# Side-chain swaps in an antibody Fv against a bacterial DUF2190 family protein

The starting design is an antibody Fv that sits on a loop-rich face of a bacterial DUF2190 family protein, with its light chain (LC) making much of the contact and its heavy chain (HC) alongside.

Target: MANLTASRPDQQKDGILLDVDLAPATKVFSGSIVSTNAAGFAKKGADVAGEKFAGVAMETADSNIAAQSYVRVWREGSFSFPIVGATQAAVGKPVYAVDDNVVGLTTTNLVLVGTVVKFVSATEVRVKI

Starting design: VH: QVQLQESGPGLVKPSETLSLTCTVSGFSISDYDWHWVRQAPGKGLEWLGVIEKDGYTDYNTPFTSRLTISVDTSKNQFSLKLSSVTAADTAVYYCARADRNSLDHWGQGTLVTVSS VL: EIVLTQSPDFQSVTPKEKVTITCRASQSVYKYLHWYQQKPDQSPKLLIKHISQLESGIPSRFSGSGSGTDFTLTINSLEAEDAATYYCQQAIAQDLTFGQGTKLEIK

Computed backbone of the complex, before any changes:
């Protein structure tokens, strides 16, 4: 058993940004949905079993470039995304990655991106991640 | 395997509430998403709504004011209530299980006639 | 609302021939397009999911193709038992919709 026997000094870090190591031969674009594969490496967001949303890319990153072994992602905030067939009733509902650009109210593998906070149009929503 | 069976009155009077139950066997109802679809005589398929395993419901827009889908996990059942029915609601009603966003298991359907 | 328009509405077909059925969506549905078969007096049955993935137990003579807004269901060598109505369905919009159906009958 490894329970604490004394107080632990707490060093809180700001969780808004995260650096995630890129998979080999991988490029992600600024503003795109980023996922991690089963091994924990960042790649373009997609509707793929076993993958998890990592965040929204703050900047373009390409692991074929020697100094770009990671992508910095936003972990918090709201972002606009293209969507298919939304109505005002979408507000408050979860949305999932269709690809690295588009979100959907229902997908196959349910890679959760966030929650709709504003209906803009049938093809655009604002999402809190 | 998974088996779905619709049950309820086959005749409903105009302005009353149509009420159907789908009994599920072979799987726990809390593990999947469950849909209602109907088909008017000689017509195509019309999606009515879904209750998701996480408790979210989503109703086809024309039905949002009249439709309620609910689940009873203790009986492994989910149900449909459609209020203020008219002759236009006469149809075969199907319950269905979704494998994510495809309807991979269907009940046999039950005809509901709305007539005075 | 996403409208799915199938073509043709009706086709009389000869056994062993190749049959194609089209589905056109009013806007992109990406890969979230499924096909169902409904034989007379039976419940619908899922044939193909995500454009081209055959459901377990479906004969290999059925295939699907397409992308975005234009999709095709193909029956390569029609069998008498394939006489049915076929529906496409999109599963990406908030309101799910089906095509109007394509009825196949045996000559």

All structures and binding effects here are computed, and none is measured. Numbering runs sequentially along each chain.

LC Lys31 forms a salt bridge with target Asp47, and LC Tyr32 hydrogen-bonds to the same carboxylate. LC Tyr30 covers target Val84, Val98 and Val102, while LC Gln94 hydrogen-bonds to target Gly85 and Thr87. HC Asp58 pairs with target Lys93, HC Tyr56 rests on target Pro94, and HC Arg100 and LC His50 both meet target Thr108.

Each design is compared with the reference, meaning the best one so far.

## Design 1: LC Ala91Arg

The LC Ala91Arg variant is predicted to bind far more weakly than the starting reference. Alanine only grazes target Thr106, and with arginine the Fv cannot be placed reliably. A long, charged side chain probably has too little room here.

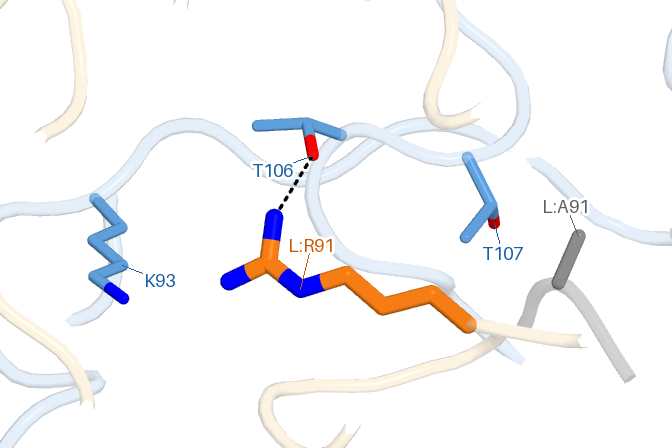
LC Ala91Arg, with the old side chain gray, the new one orange, and target Lys93, Thr106 and Thr107 blue. Dashes in these pictures mark polar contacts in a single prediction; the description keeps to bonds found in a majority of the models.

## Design 2: LC Tyr32His

After LC Tyr32His, the binder shows a large loss in predicted affinity. Tyrosine hydrogen-bonds to target Asp47 while lying against target Val98 and Thr107. The variant has no dependable pose to inspect, but the shorter, more polar histidine presumably cannot do both jobs.

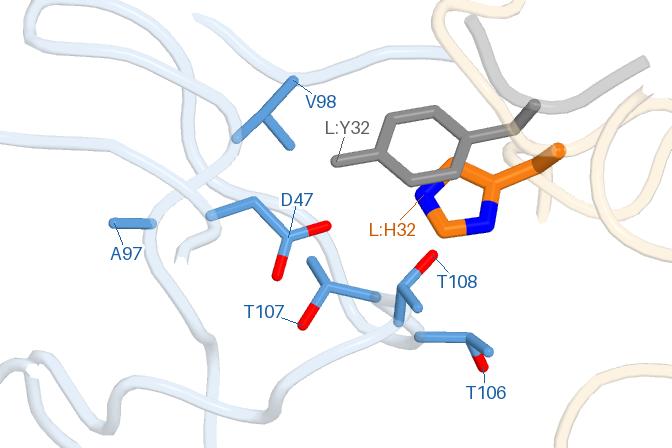
LC Tyr32His beside target Asp47, Val98 and Thr107.

## Design 3: LC Asp95Tyr

With LC Asp95Tyr, the binder is expected to grip the target better. Aspartate has no lasting target contact, whereas tyrosine leans on target Thr87. The ring likely buries some of the threonine's surface, a job that suits a carboxylate poorly. This design becomes the reference.

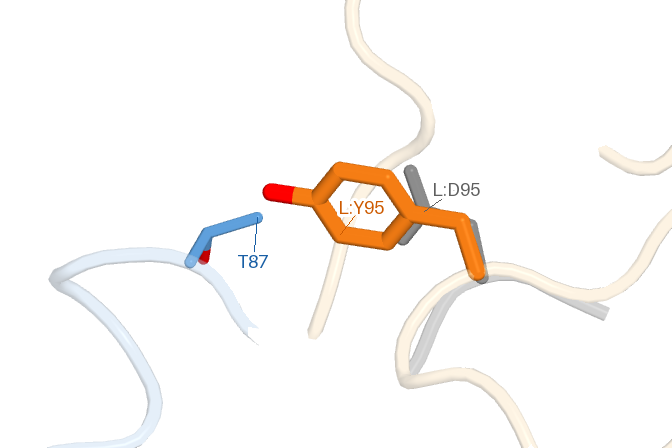
LC Asp95Tyr beside target Thr87.

## Design 4: HC Arg100Lys

By the model's reckoning, the HC Arg100Lys variant is about as good a binder as the reference. Lysine keeps both the packing against target Thr108 and the hydrogen bond to its backbone, but loses touch with target Leu110. In this arrangement, another long, positive donor seems sufficient. The reference keeps arginine.

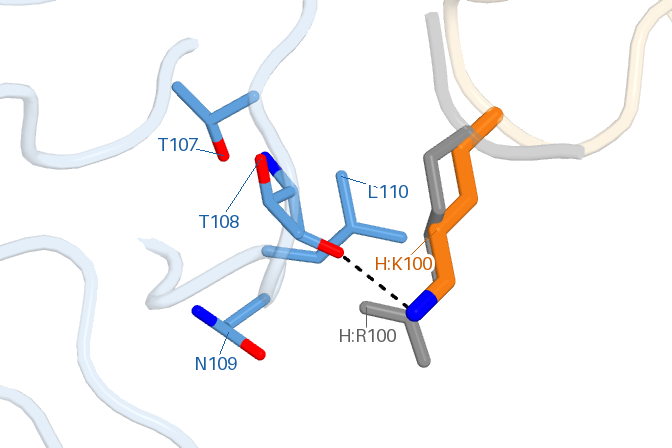
HC Arg100Lys near target Thr108 and Leu110.

## Design 5: LC Tyr32Pro and LC Ala91Val

Against the reference, LC Tyr32Pro with LC Ala91Val is predicted to bind much more weakly. No convincing complex emerges. Proline removes the hydroxyl that meets target Asp47 and constrains the loop backbone, while valine adds bulk near target Thr106. Either could hurt, and their effects cannot be separated.

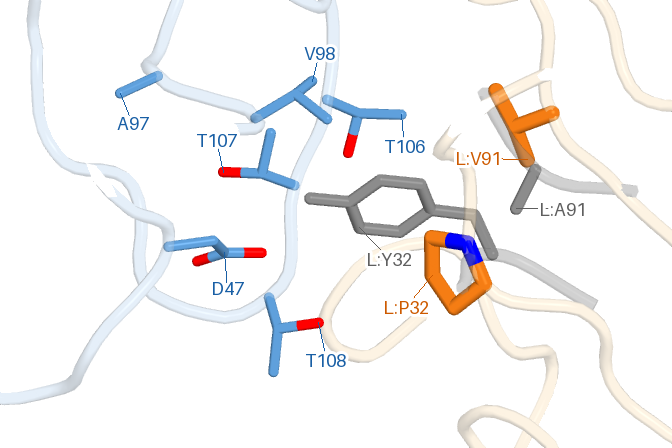
LC Tyr32Pro and LC Ala91Val laid onto the earlier design's pose, near target Asp47, Val98 and Thr106.

## Design 6: LC Tyr32Lys

After LC Tyr32Lys, computed affinity falls far below the reference. Lysine could in principle pair with target Asp47, yet the binder's placement becomes uncertain. A flexible, charged chain is apparently no substitute for a ring that also covers target Val98 and Thr107.

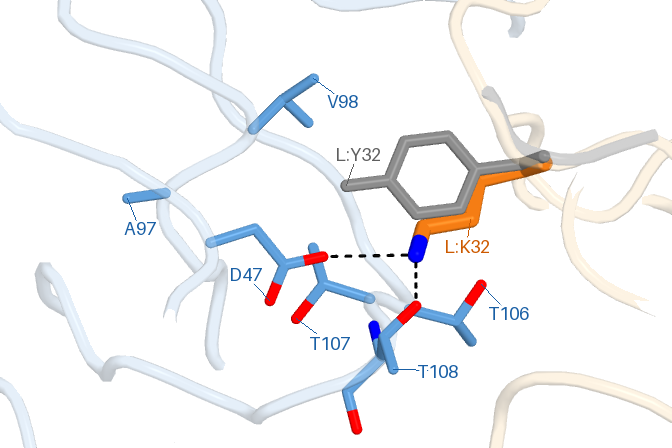
LC Tyr32Lys with target Asp47, Val98 and Thr107.

## Design 7: LC Ile92Tyr

With LC Ile92Tyr, the modelled grip is far worse. Isoleucine sits against target Val84, a compact pairing of branched hydrocarbon side chains. Tyrosine yields no trustworthy pose, perhaps because its larger ring and polar tip fit that spot badly.

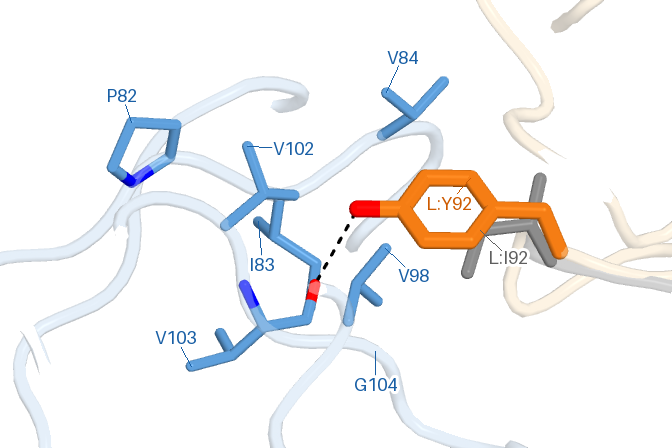
LC Ile92Tyr near target Val84, Val98 and Val102.

## Design 8: HC Asn101Tyr and LC Gln53Glu

The model rates the variant with HC Asn101Tyr and LC Gln53Glu a far stronger binder than the reference. HC Tyr101 rests on target Thr106, as asparagine does, and LC position 53 has no steady target contact either way.

The contacts change elsewhere. HC Arg100 trades its hydrogen bond to the backbone of target Thr108 for bonds to the backbone of target Leu105 and Thr107, and the LC Ile92 backbone gains one to target Thr106. The larger ring may help seat this target loop, but neither swap is tested alone. Both carry forward.

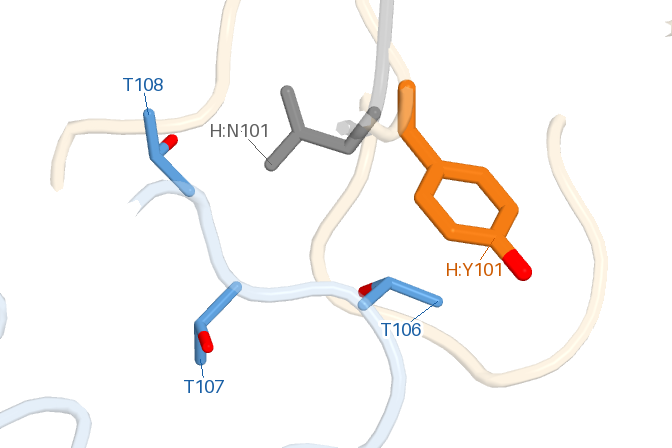
HC Asn101Tyr beside target Thr106, Thr107 and Thr108.

## Design 9: LC Gln94Trp

Compared with the new reference, the LC Gln94Trp variant is predicted to bind far more weakly. Glutamine makes a backbone-to-backbone hydrogen bond with target Gly85, bonds to the backbone and side chain of target Thr87, and touches target Ala90 and Leu105. Tryptophan leaves the pose unresolved. Its bulky ring probably cannot replace a slim amide that both donates and accepts hydrogen bonds.

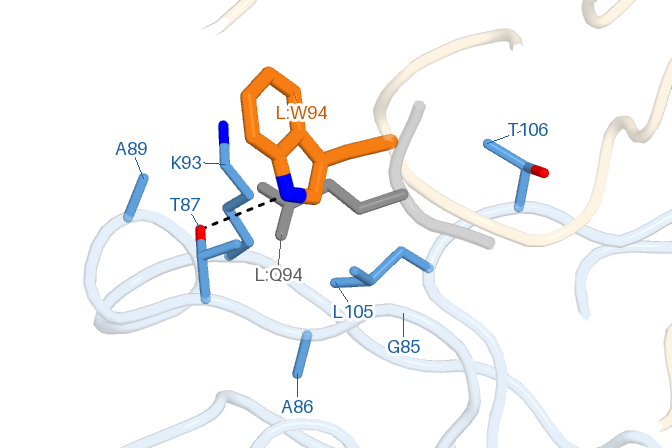
LC Gln94Trp near target Gly85, Thr87 and Leu105.

## Design 10: LC Tyr30Val and LC Tyr32Asn

After LC Tyr30Val and LC Tyr32Asn, predicted affinity drops steeply. In the reference, the first ring covers target Val84, Val98 and Val102, and the second spans target Asp47, Val98 and Thr107. The variant cannot be positioned with confidence. Smaller side chains plausibly leave the valine patch uncovered, though each swap's share is unknown.

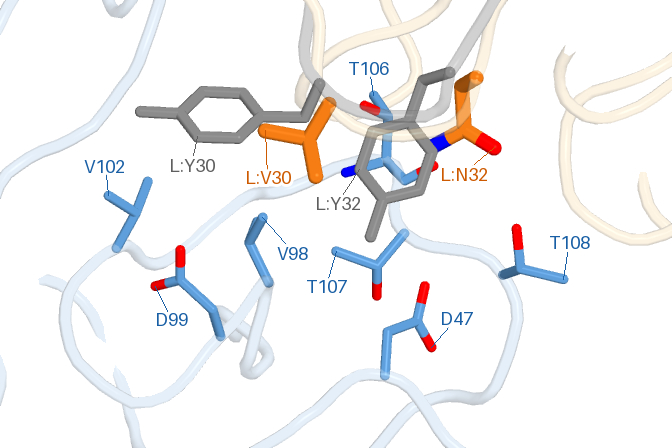
LC Tyr30Val and LC Tyr32Asn laid onto the earlier design's pose, with target Asp47, Val98 and Val102.

## Design 11: HC Asp54Leu

With HC Asp54Leu, the binder is predicted to hold the target better. Both side chains only brush target Tyr96, so the contacts do not explain the gain. Shedding a charge at the interface edge might make that surface easier to bury. The leucine joins the reference.

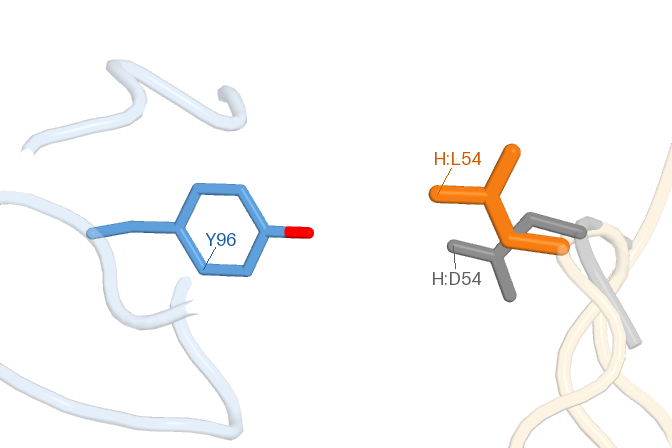
HC Asp54Leu beside target Tyr96.

## Design 12: HC Arg100Lys

By the model's estimate, HC Arg100Lys now makes a far weaker binder than the reference. Arginine hydrogen-bonds to the backbone of target Leu105 and Thr107 and lies against target Thr108 and Leu110. Lysine keeps only the Thr108 packing, and a regained contact between LC Tyr30 and target Val84 does not compensate.

The same swap is about neutral in design 4. The likely difference is that arginine's branched guanidinium now bridges separate backbone sites, which lysine's single amine fails to do.

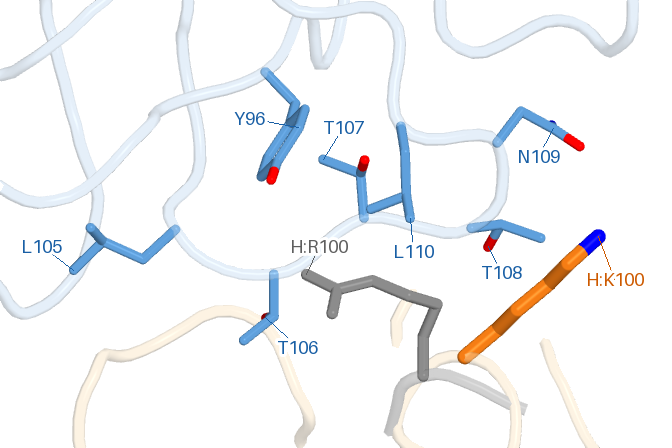
HC Arg100Lys with target Leu105, Thr107, Thr108 and Leu110.

## Design 13: LC Tyr30Pro and LC Tyr32Phe

Next to the reference, the variant with LC Tyr30Pro and LC Tyr32Phe is expected to bind much more weakly. It has no reliable pose. Proline removes the aromatic ring over target Val98 and Val102, while phenylalanine lacks the hydroxyl that bonds to target Asp47. Because the swaps come together, the hydroxyl's own worth remains open.

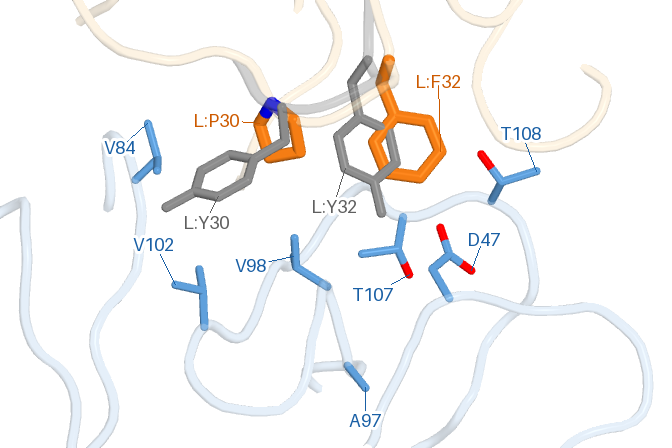
LC Tyr30Pro and LC Tyr32Phe laid onto the earlier design's pose, near target Asp47, Val98 and Val102.

## Design 14: HC Arg100Ser

After HC Arg100Ser, the binder shows a large loss in computed affinity. Serine touches target Thr108 and bonds to its backbone, but the links to target Leu105, Thr107 and Leu110 are gone. As in design 12, this suggests that the current interface depends on arginine's reach and multiple donors.

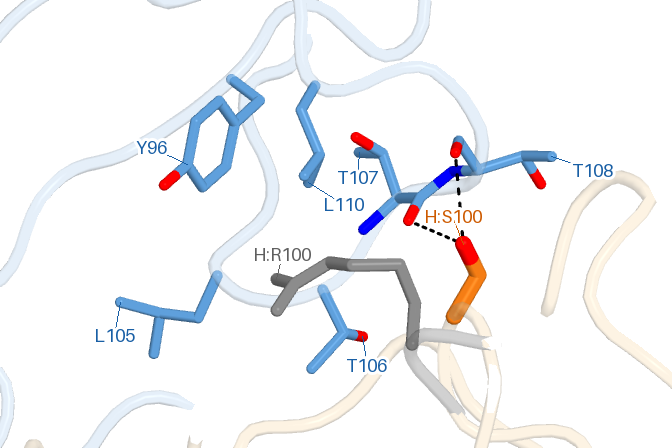
HC Arg100Ser near target Leu105, Thr107, Thr108 and Leu110.

## Design 15: HC Arg100Lys and LC Tyr30Val

With HC Arg100Lys and LC Tyr30Val, the predicted grip is far worse. The swaps remove the guanidinium that bridges the target backbone and a ring covering target Val98 and Val102, and no credible complex results. Lysine alone is already costly in this reference, so the outcome says little about the valine.

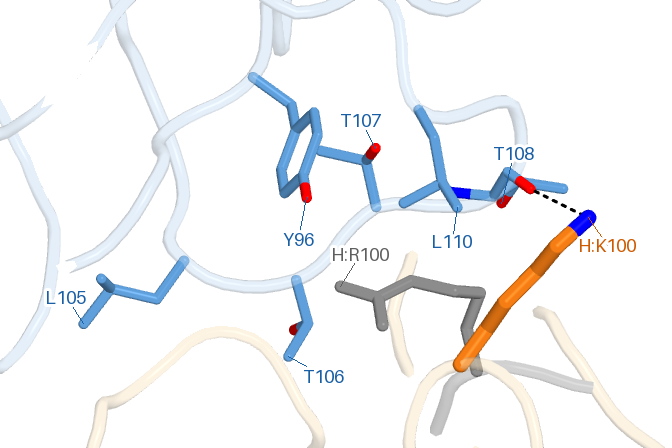
HC Arg100Lys beside target Leu105, Thr107 and Leu110.

## The best design

Design 11 is best overall, combining HC Asp54Leu, HC Asn101Tyr, LC Gln53Glu and LC Asp95Tyr. It is predicted to bind far better than the start, with a confidently modelled interface.

Final design: VH: QVQLQESGPGLVKPSETLSLTCTVSGFSISDYDWHWVRQAPGKGLEWLGVIEKLGYTDYNTPFTSRLTISVDTSKNQFSLKLSSVTAADTAVYYCARADRYSLDHWGQGTLVTVSS VL: EIVLTQSPDFQSVTPKEKVTITCRASQSVYKYLHWYQQKPDQSPKLLIKHISELESGIPSRFSGSGSGTDFTLTINSLEAEDAATYYCQQAIAQYLTFGQGTKLEIK

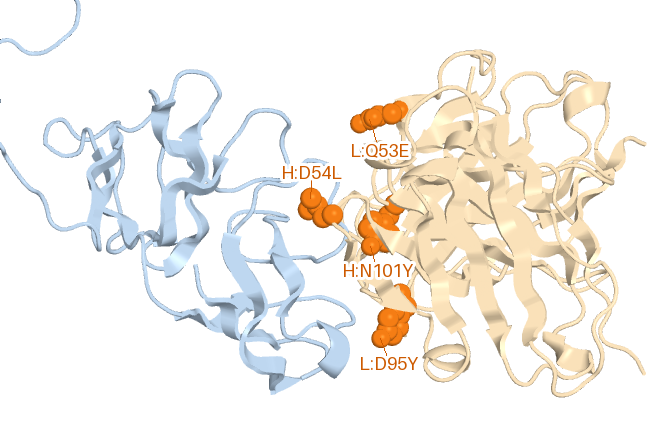
The final complex, with the target pale blue, the binder pale orange, and side chains that differ from the start as orange spheres.

## What this target wants from a binder

The predictions favor hydrogen bonds to the target's loops, backed by close packing. Along target Leu105 to Leu110, they favor arginine at HC 100 to bridge the backbone, with HC Tyr101 against target Thr106. They also favor LC Tyr32 spanning target Asp47 and Val98, the LC Gln94 amide at target Thr87, and LC Tyr95, which both touches and hydrogen-bonds to that threonine in the final complex. At HC 54, leucine is preferred to aspartate, for unclear reasons.

The best design also retains LC Tyr30 over the target's valines and the salt bridges from LC Lys31 to target Asp47 and HC Asp58 to target Lys93, though none of these is tested in isolation.

The predictions disfavor bulky replacements for LC Ala91, Ile92 or Gln94, and every tested variant that replaces LC Tyr32. They also argue against shortening HC Arg100 once it bridges the target backbone, so a swap tolerated in one design needs rechecking when its neighbors change.